Engineer: The target is a LytR/AlgR family response regulator transcription factor from Sphingobacterium thalpophilum.

Target sequence: MIRIGTPEAARPFSSARQAGYPGRIFLEKGGRLIKVNVPEITYLRADRDYTWIYTTDSSAYLSNHGIGVLSQRLDPDKFMRVHRSYMVNLEHVQELYRDVRRFYLLVSGEIEIGVGKQYVPMVRELIF

Starting binder: PPPLEDLSDEEVEELVAELIEEVYANFLGYAERRGIRDLDDASFERFIRRIMRLYPDDYAGSDRAKQRVIAVYVRRFREVVAARGQ

Predicted complex (target, then binder):
């Protein structure tokens, strides 16, 4: 197995895996389990008892786990809960905008996600 | 915050009066970023409806209750525009 000089997407052992978080996972779609590189996940959206997982190629995967369960299985240095219904991959957040007493995030240059009131203090910590 | 139905007309007026100047400034910034050239009532109303979708905990309520708040925002928007000579 070659690890040196290999693009990160081809390596199964990212730094997230070394911290107990996988760099690649399998997600259900169309009756199949599809391998997804975790760095390519852009954000997660709660939908009742399920969670939608979005990727850079605009694919969406439906997980039977709730967003709270999934938050424990993703690297907290990379993924931040910003709303009771949303978790974002900070590597895909290009811009953070101030609104009246609130913030919203621009994810992958197109998706606006409002920061929930309880989550404002955590998001504010990202501003130096 | 209480559902919008629970606010009296006076409470809605006070809420909007408190926020309109900052909301107007945010609308101008948003319009610039999105290339919106017509800064009219309809564009402003769409912006308010967007805010209500982004921050649902602040704007819980029926469509009717939301429309009442929007109507006050649009009226105050007209006053702000008039005061600035636009």
């Amino acid at each position: 197995m070659i690890r040196i000089g290999t693009p990160e997407a081809a390596r199964p052992f990212s730094s997230a895996r070394q911290a107990g978080y996988p760099g690649r996972i399998f997600l259900e779609k169309g009756g199949r389990l599809i391998k997804v590189n975790v760095p390519e996940i852009t954000y997660l959206r709660a939908d009742r008892d399920y969670t939608w997982i979005y990727t850079t190629d605009s694919s969406a995967y439906l997980s039977n786990h709730g967003i709270g369960v999934l938050s424990q299985r993703l690297d907290p240095d990379k993924f931040m809960r910003v709303h009771r219904s949303y978790m974002v991959n900070l590597e895909h957040v290009q811009e953070l905008y101030r609104d009246v007493r609130r913030f919203y995030l621009l994810v992958s240059g197109e998706i606006e996600i409002g920061v929930g009131k309880q989550y404002v203090p955590m998001v504010r910590e990202l501003i130096f | 915050p209480p559902p919008l139905e629970d606010l009296s007309d006076e409470e809605v007026e006070e809420l909007v009066a408190e926020l309109i100047e900052e909301v107007y400034a945010n609308f101008l910034g948003y319009a610039e970023r999105r290339g919106i050239r017509d800064l009219d009532d309809a564009s402003f109303e769409r912006f308010i409806r967007r805010i209500m979708r982004l921050y649902p905990d602040d704007y819980a309520g029926s469509d009717r209750a939301k429309q009442r708040v929007i109507a006050v925002y649009v009226r105050r928007f007209r006053e702000v525009v008039a005061a600035r000579g636009q």

Analyst: Every structure and every effect on binding here comes from computational prediction, not measurement.

Engineer: The first binder mutant is V23A+R33N+D58E. V23 grazes target V100, R33 rests on target Y97 and hydrogen-bonds to Y104, and D58 salt-bridges target R102. What happens?

Analyst: The modelled interaction gets weaker, so the starting design remains the incumbent. The mutant has no reliable placement. Asparagine may be too short to replace R33, though no edit is isolated.

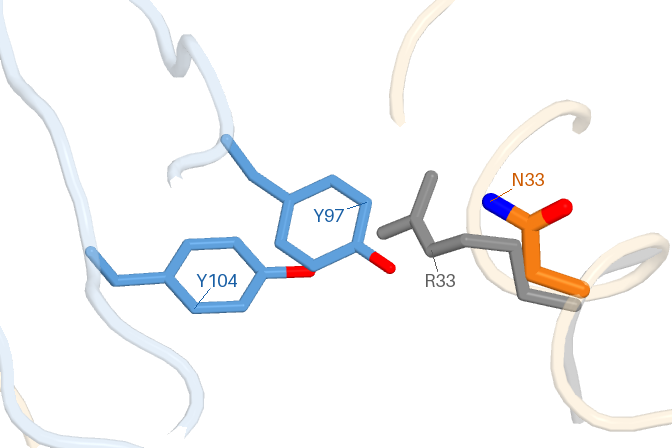
R33N overlaid on the earlier pose near target Y97 and Y104, with the old side chain gray, the new one orange and target residues blue. These views use one predicted model apiece and draw its polar contacts as dashes; a bond that most other predictions lack is treated as absent in the text.

Engineer: What about I51R+D57E+V80Y? Loop residue D57 brushes target R84, while I51 in helix 2 and V80 in helix 3 make no lasting contact.

Analyst: This is predicted to stabilize the complex greatly and becomes the incumbent. R51 salt-bridges target D99 and lies against V100. E57 pairs with target R102 and hydrogen-bonds to the K117 backbone. Y80 stays off the interface, so the new charge pairs probably explain the gain.

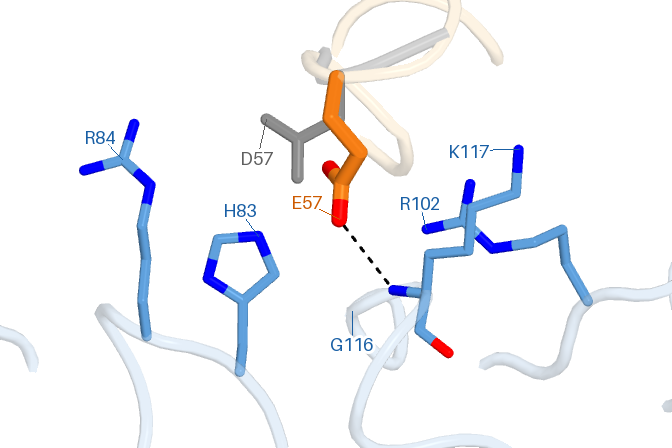
D57E among target R84, R102 and K117.

Engineer: Next is R50H+Y55L+E57D. R50 in helix 2 engages target Y104 and E112. Loop residue Y55 hydrogen-bonds to target D99 and nestles against R102, F103 and G114. E57 holds target R102 and K117.

Analyst: The modelled interaction gets much weaker, with no trustworthy arrangement. All three side chains shorten, which may break several polar links at once.

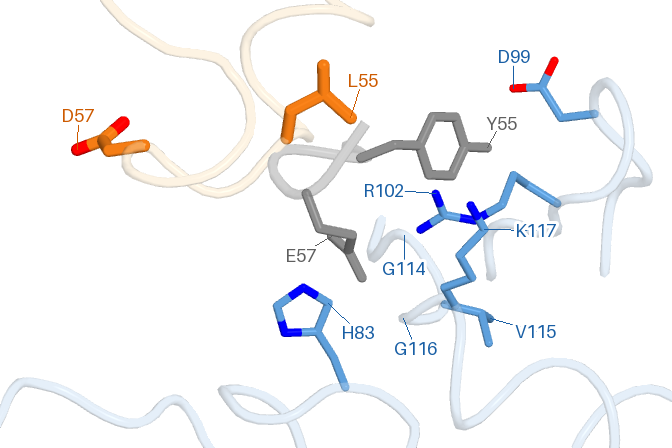
Y55L and E57D on the earlier pose, near target D99, R102 and K117.

Engineer: And D9E+N26V+Y55Q? In helix 1, D9 has no steady partner and N26 hydrogen-bonds to target D99, as Y55 does from the loop.

Analyst: It is predicted to destabilize the complex. V26 and R51 now lean on target D99, but Q55 keeps only target R102. Losing the ring's broad packing is the likely cost.

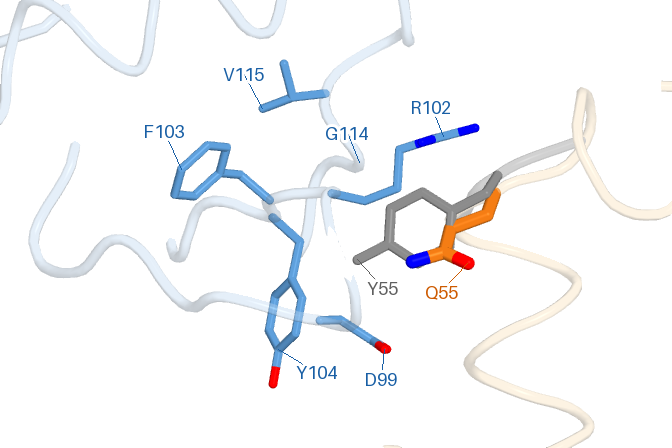
Y55Q beside target D99, R102 and F103.

Engineer: How does V23I+Y55L fare? V23 skims target V100, and Y55 sits among target D99, R102, F103 and G114.

Analyst: A large destabilization is predicted, and the binder's position becomes uncertain. Leucine is hydrophobic but lacks the flat ring and hydroxyl that seem to suit this site.

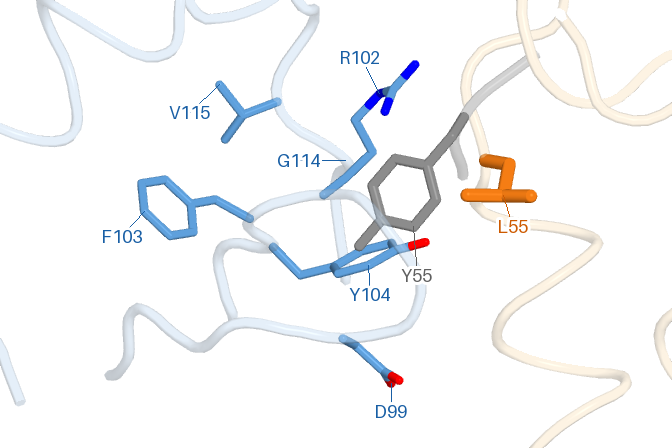
Y55L with target D99, R102 and G114.

Engineer: Then comes A17G+N26V+A65S. Neither A17 in helix 1 nor A65 in helix 3 has steady target contact, while N26 hydrogen-bonds to target D99.

Analyst: The modelled interaction gets stronger, and all three edits carry forward. V26 packs against target D99, so that hydrogen bond appears dispensable. Valine may fit better, although the other edits could contribute.

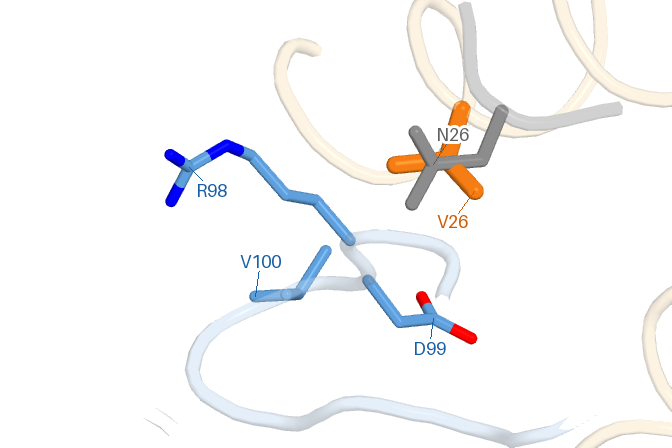
N26V next to target R98, D99 and V100.

Engineer: What of R34L+R50A+R51E? In the incumbent, R34 and R50 salt-bridge target E112, R50 also meets target Y104, and R51 pairs with target D99.

Analyst: This is predicted to destabilize the complex severely, and no dependable pose emerges. The edits strip positive charge facing acidic residues, and E51 probably repels target D99.

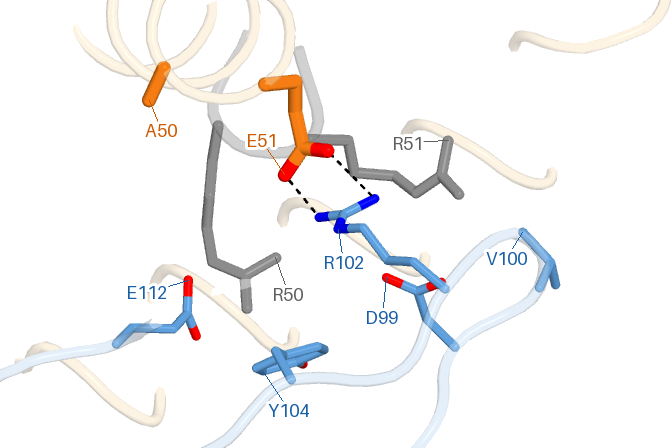
R51E and R50A near target D99, Y104 and E112.

Engineer: And V26A+Y55A? Both old residues touch target D99, and Y55 also contacts target R102 and G114.

Analyst: The modelled interaction gets far weaker, leaving the docking unresolved. Two methyl groups presumably cannot fill the vacated space.

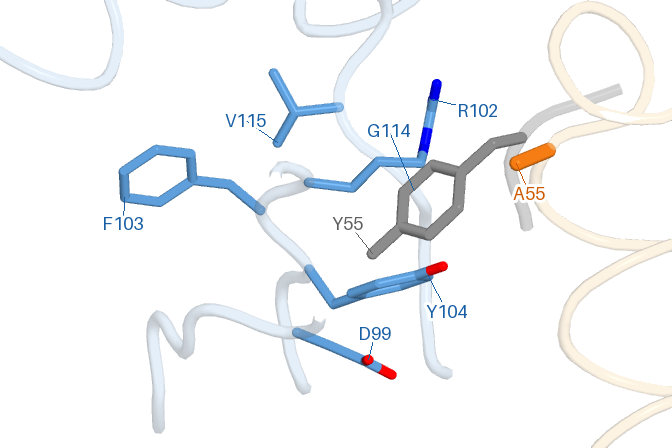
Y55A facing target D99, R102 and G114.

Engineer: Consider E13A+R50M. E13 in helix 1 has no regular partner. R50 packs against and hydrogen-bonds to target Y104, and salt-bridges E112.

Analyst: The pair is predicted to stabilize the complex, giving a new incumbent. A13 stays off the target, and M50 keeps only the packing on target Y104. Flexible, nonpolar methionine may suit that ring, but the contacts alone don't explain the gain.

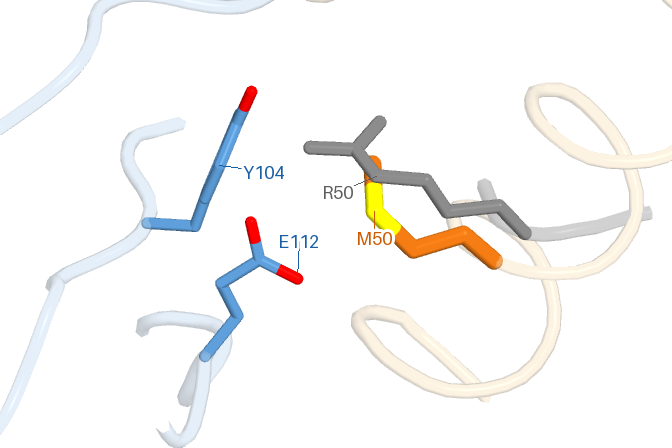
R50M beside target Y104 and E112.

Engineer: What does E22D+R33K+Y55E do? E22 lies against target V100, R33 against target Y97 and Y104, and Y55 against target D99, R102 and G114.

Analyst: It sharply weakens the modelled interaction, and no clear binding mode remains. E55 would put negative charge beside target D99, and the shorter D22 and K33 may lose their reach.

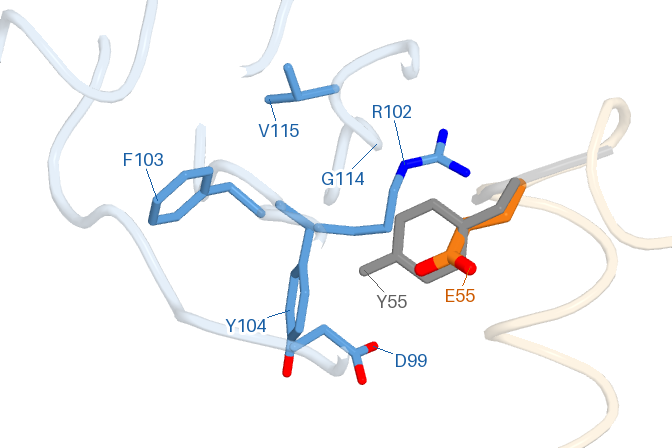
Y55E superimposed on the earlier pose, near target D99 and R102.

Engineer: Y55Q+E57H changes only the loop, where Y55 hydrogen-bonds to target D99 and E57 links to target R102 and K117. The result?

Analyst: The complex is predicted to be much less stable, with no settled geometry. This is a bigger setback than the earlier Y55Q mutant, perhaps because E57's charge goes too.

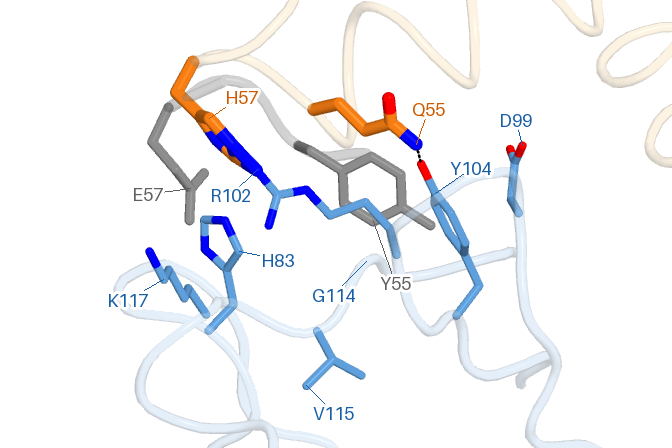
Y55Q and E57H among target D99, R102 and K117.

Engineer: How about V26N+R51Y+Y55A? All three old residues contact target D99.

Analyst: The modelled interaction gets much weaker, and the binder cannot be placed reliably. Removing both the R51 charge and the Y55 ring likely dismantles the cluster around that aspartate.

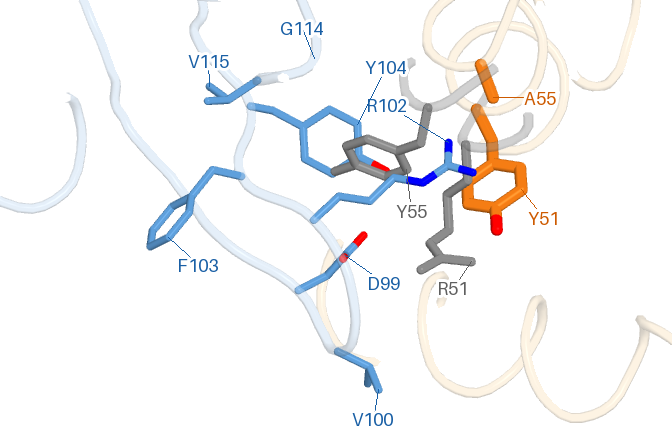
Y55A and R51Y around target D99, V100 and R102.

Engineer: Next, L54I+E57D+D58I. L54 in helix 2 covers target Y104, E112, I113 and G114. E57 and D58 both salt-bridge target R102, and E57 also reaches the target's K117 backbone.

Analyst: This is predicted to destabilize the complex. I54 loses target I113, D57 keeps target R102 but loses K117, and I58 merely rests against that arginine. Any of these losses could matter.

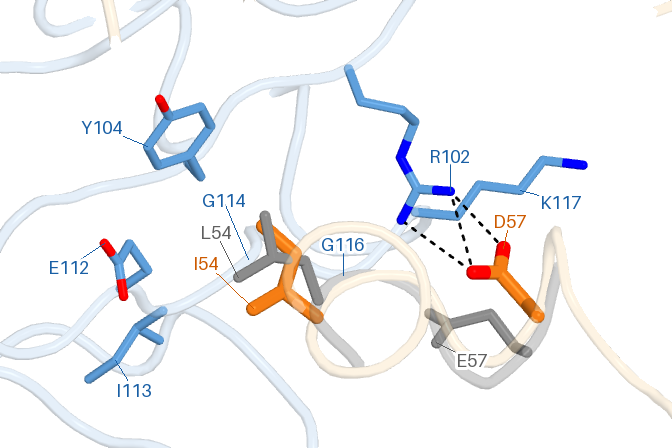
L54I and E57D with target R102, Y104, I113 and K117.

Engineer: And L54P+E57R, replacing that same leucine on target Y104 and the glutamate paired with target R102?

Analyst: The modelled interaction weakens greatly, without a credible pose. Proline may distort helix 2, while arginine would face a positively charged patch.

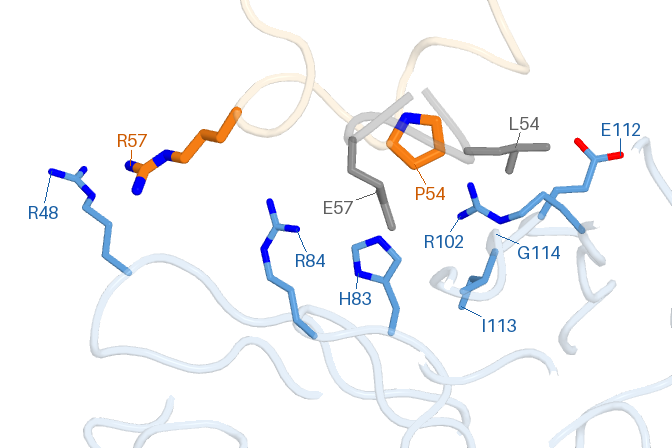
L54P and E57R laid over the earlier pose, near target R84, R102 and E112.

Engineer: What about Y55F+E57D? Y55 hydrogen-bonds to target D99, and E57 spans target R102 and K117.

Analyst: It is predicted to destabilize the complex. F55 packs against target D99, R102, F103 and Y104 without the hydrogen bond, and D57 switches to target R84. The hydroxyl, glutamate's length or both seem useful.

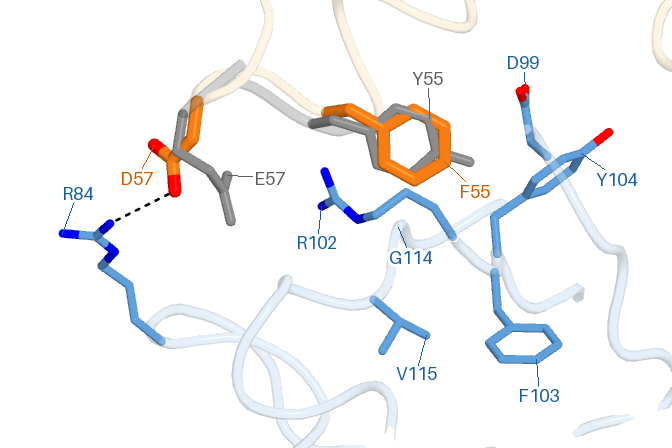
Y55F and E57D beside target R84, D99 and R102.

Engineer: V23Y is a single edit in helix 1, where valine only just reaches target V100. What changes?

Analyst: The modelled interaction gets stronger, making this the incumbent. Y23 settles onto target V100, probably because its larger ring spans the gap. Binder E57 also trades its hydrogen bond from the target's K117 backbone to H83.

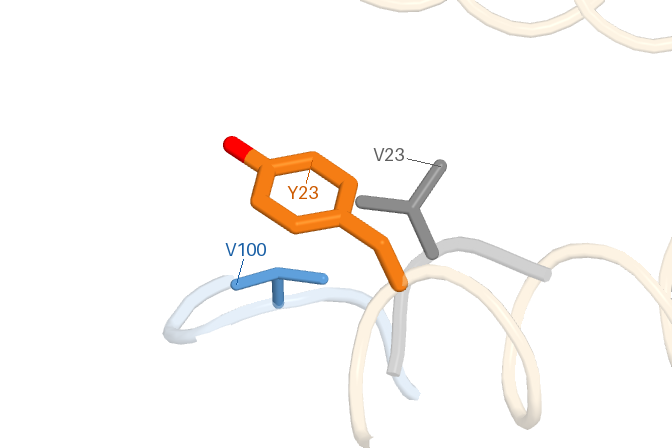
V23Y next to target V100.

Engineer: Then Y23V+E57D+V72A? Y23 covers target V100, E57 engages target H83 and R102, and V72 in helix 3 has no lasting contact.

Analyst: The modelled interaction gets weaker. V23 hardly meets target V100, D57 turns to target R84, and A72 stays off the interface. Undoing the tyrosine's packing likely explains at least part of it.

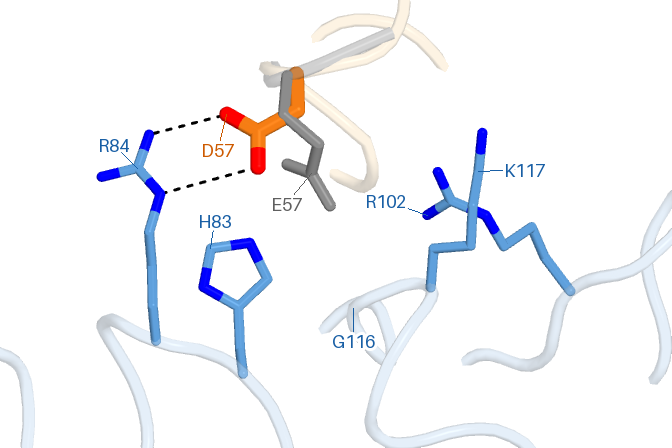
E57D among target H83, R84 and R102.

Engineer: What happens with R33D+R34N+Y55Q? R33 contacts target Y97 and Y104, R34 pairs with target E112, and Y55 hydrogen-bonds to target D99 and the F103 backbone.

Analyst: It is predicted to destabilize the complex heavily, and the orientation is undetermined. Helix 1 and the loop probably lose their footholds together.

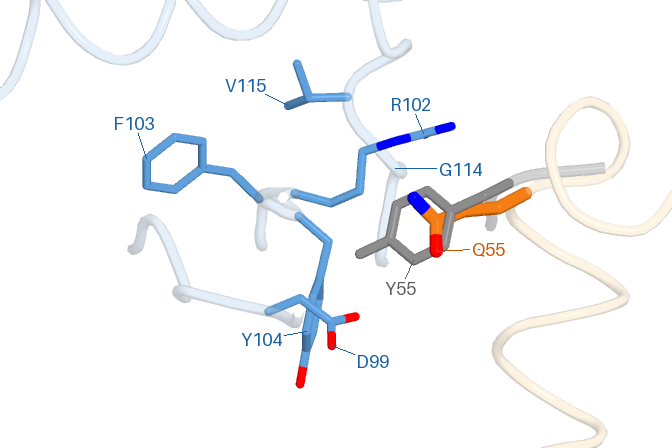
Y55Q mapped onto the earlier pose, near target D99, R102 and F103.

Engineer: And L19D+V26N+R51I? L19 in helix 1 grazes target V100 and R101, V26 rests on target D99 and V100, and R51 salt-bridges target D99.

Analyst: The modelled interaction gets far weaker, with no convincing placement. Isoleucine cannot keep the salt bridge, and two polar replacements may suit the area around target V100 poorly.

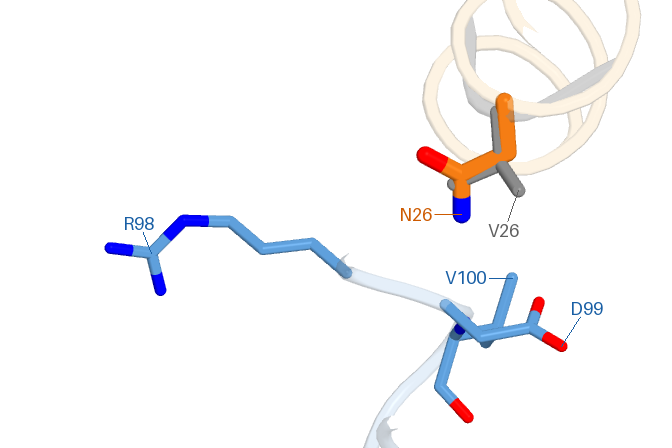
V26N on the earlier pose, beside target D99 and V100.

Engineer: Which design comes out best overall?

Analyst: The incumbent carrying E13A+A17G+V23Y+N26V+R50M+I51R+D57E+A65S+V80Y, whose modelled interaction is far stronger than the starting binder's and whose interface is confidently predicted.

Final sequence: PPPLEDLSDEEVAELVGELIEEYYAVFLGYAERRGIRDLDDASFERFIRMRMRLYPEDYAGSDRSKQRVIAVYVRRFREYVAARGQ

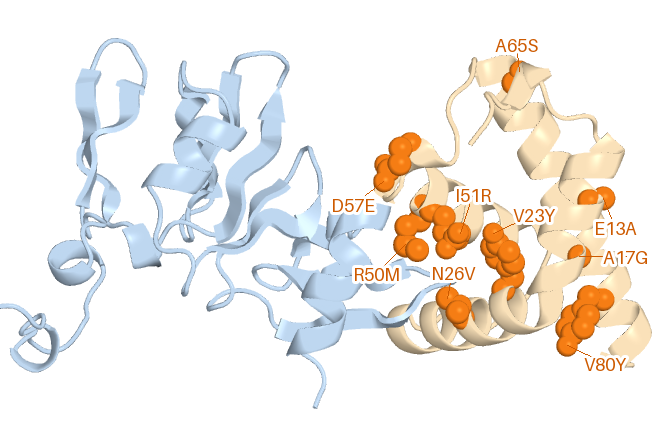
The whole final complex, with the target pale blue, the binder pale orange and side chains that differ from the start as orange spheres.

Engineer: So what does this target want from a binder?

Analyst: The predictions favor tyrosine at binder position 55, packing against target D99, R102 and G114 while hydrogen-bonding to D99. Every mutant replacing it fares worse, though always alongside other edits. They also favor complementary charges: R51 for target D99, R34 for target E112, and E57 and D58 for target R102, with glutamate's reach apparently preferred at 57.

For packing, they favor Y23 and V26 alongside E22 on target V100, M50 and L54 on target Y104, and the long R33 across target Y97 and Y104. Only the benefit of Y23 is isolated by a single edit. The predictions argue against losing the ring at 55, putting acids near target D99 or positive charge near target R102, and placing proline at 54.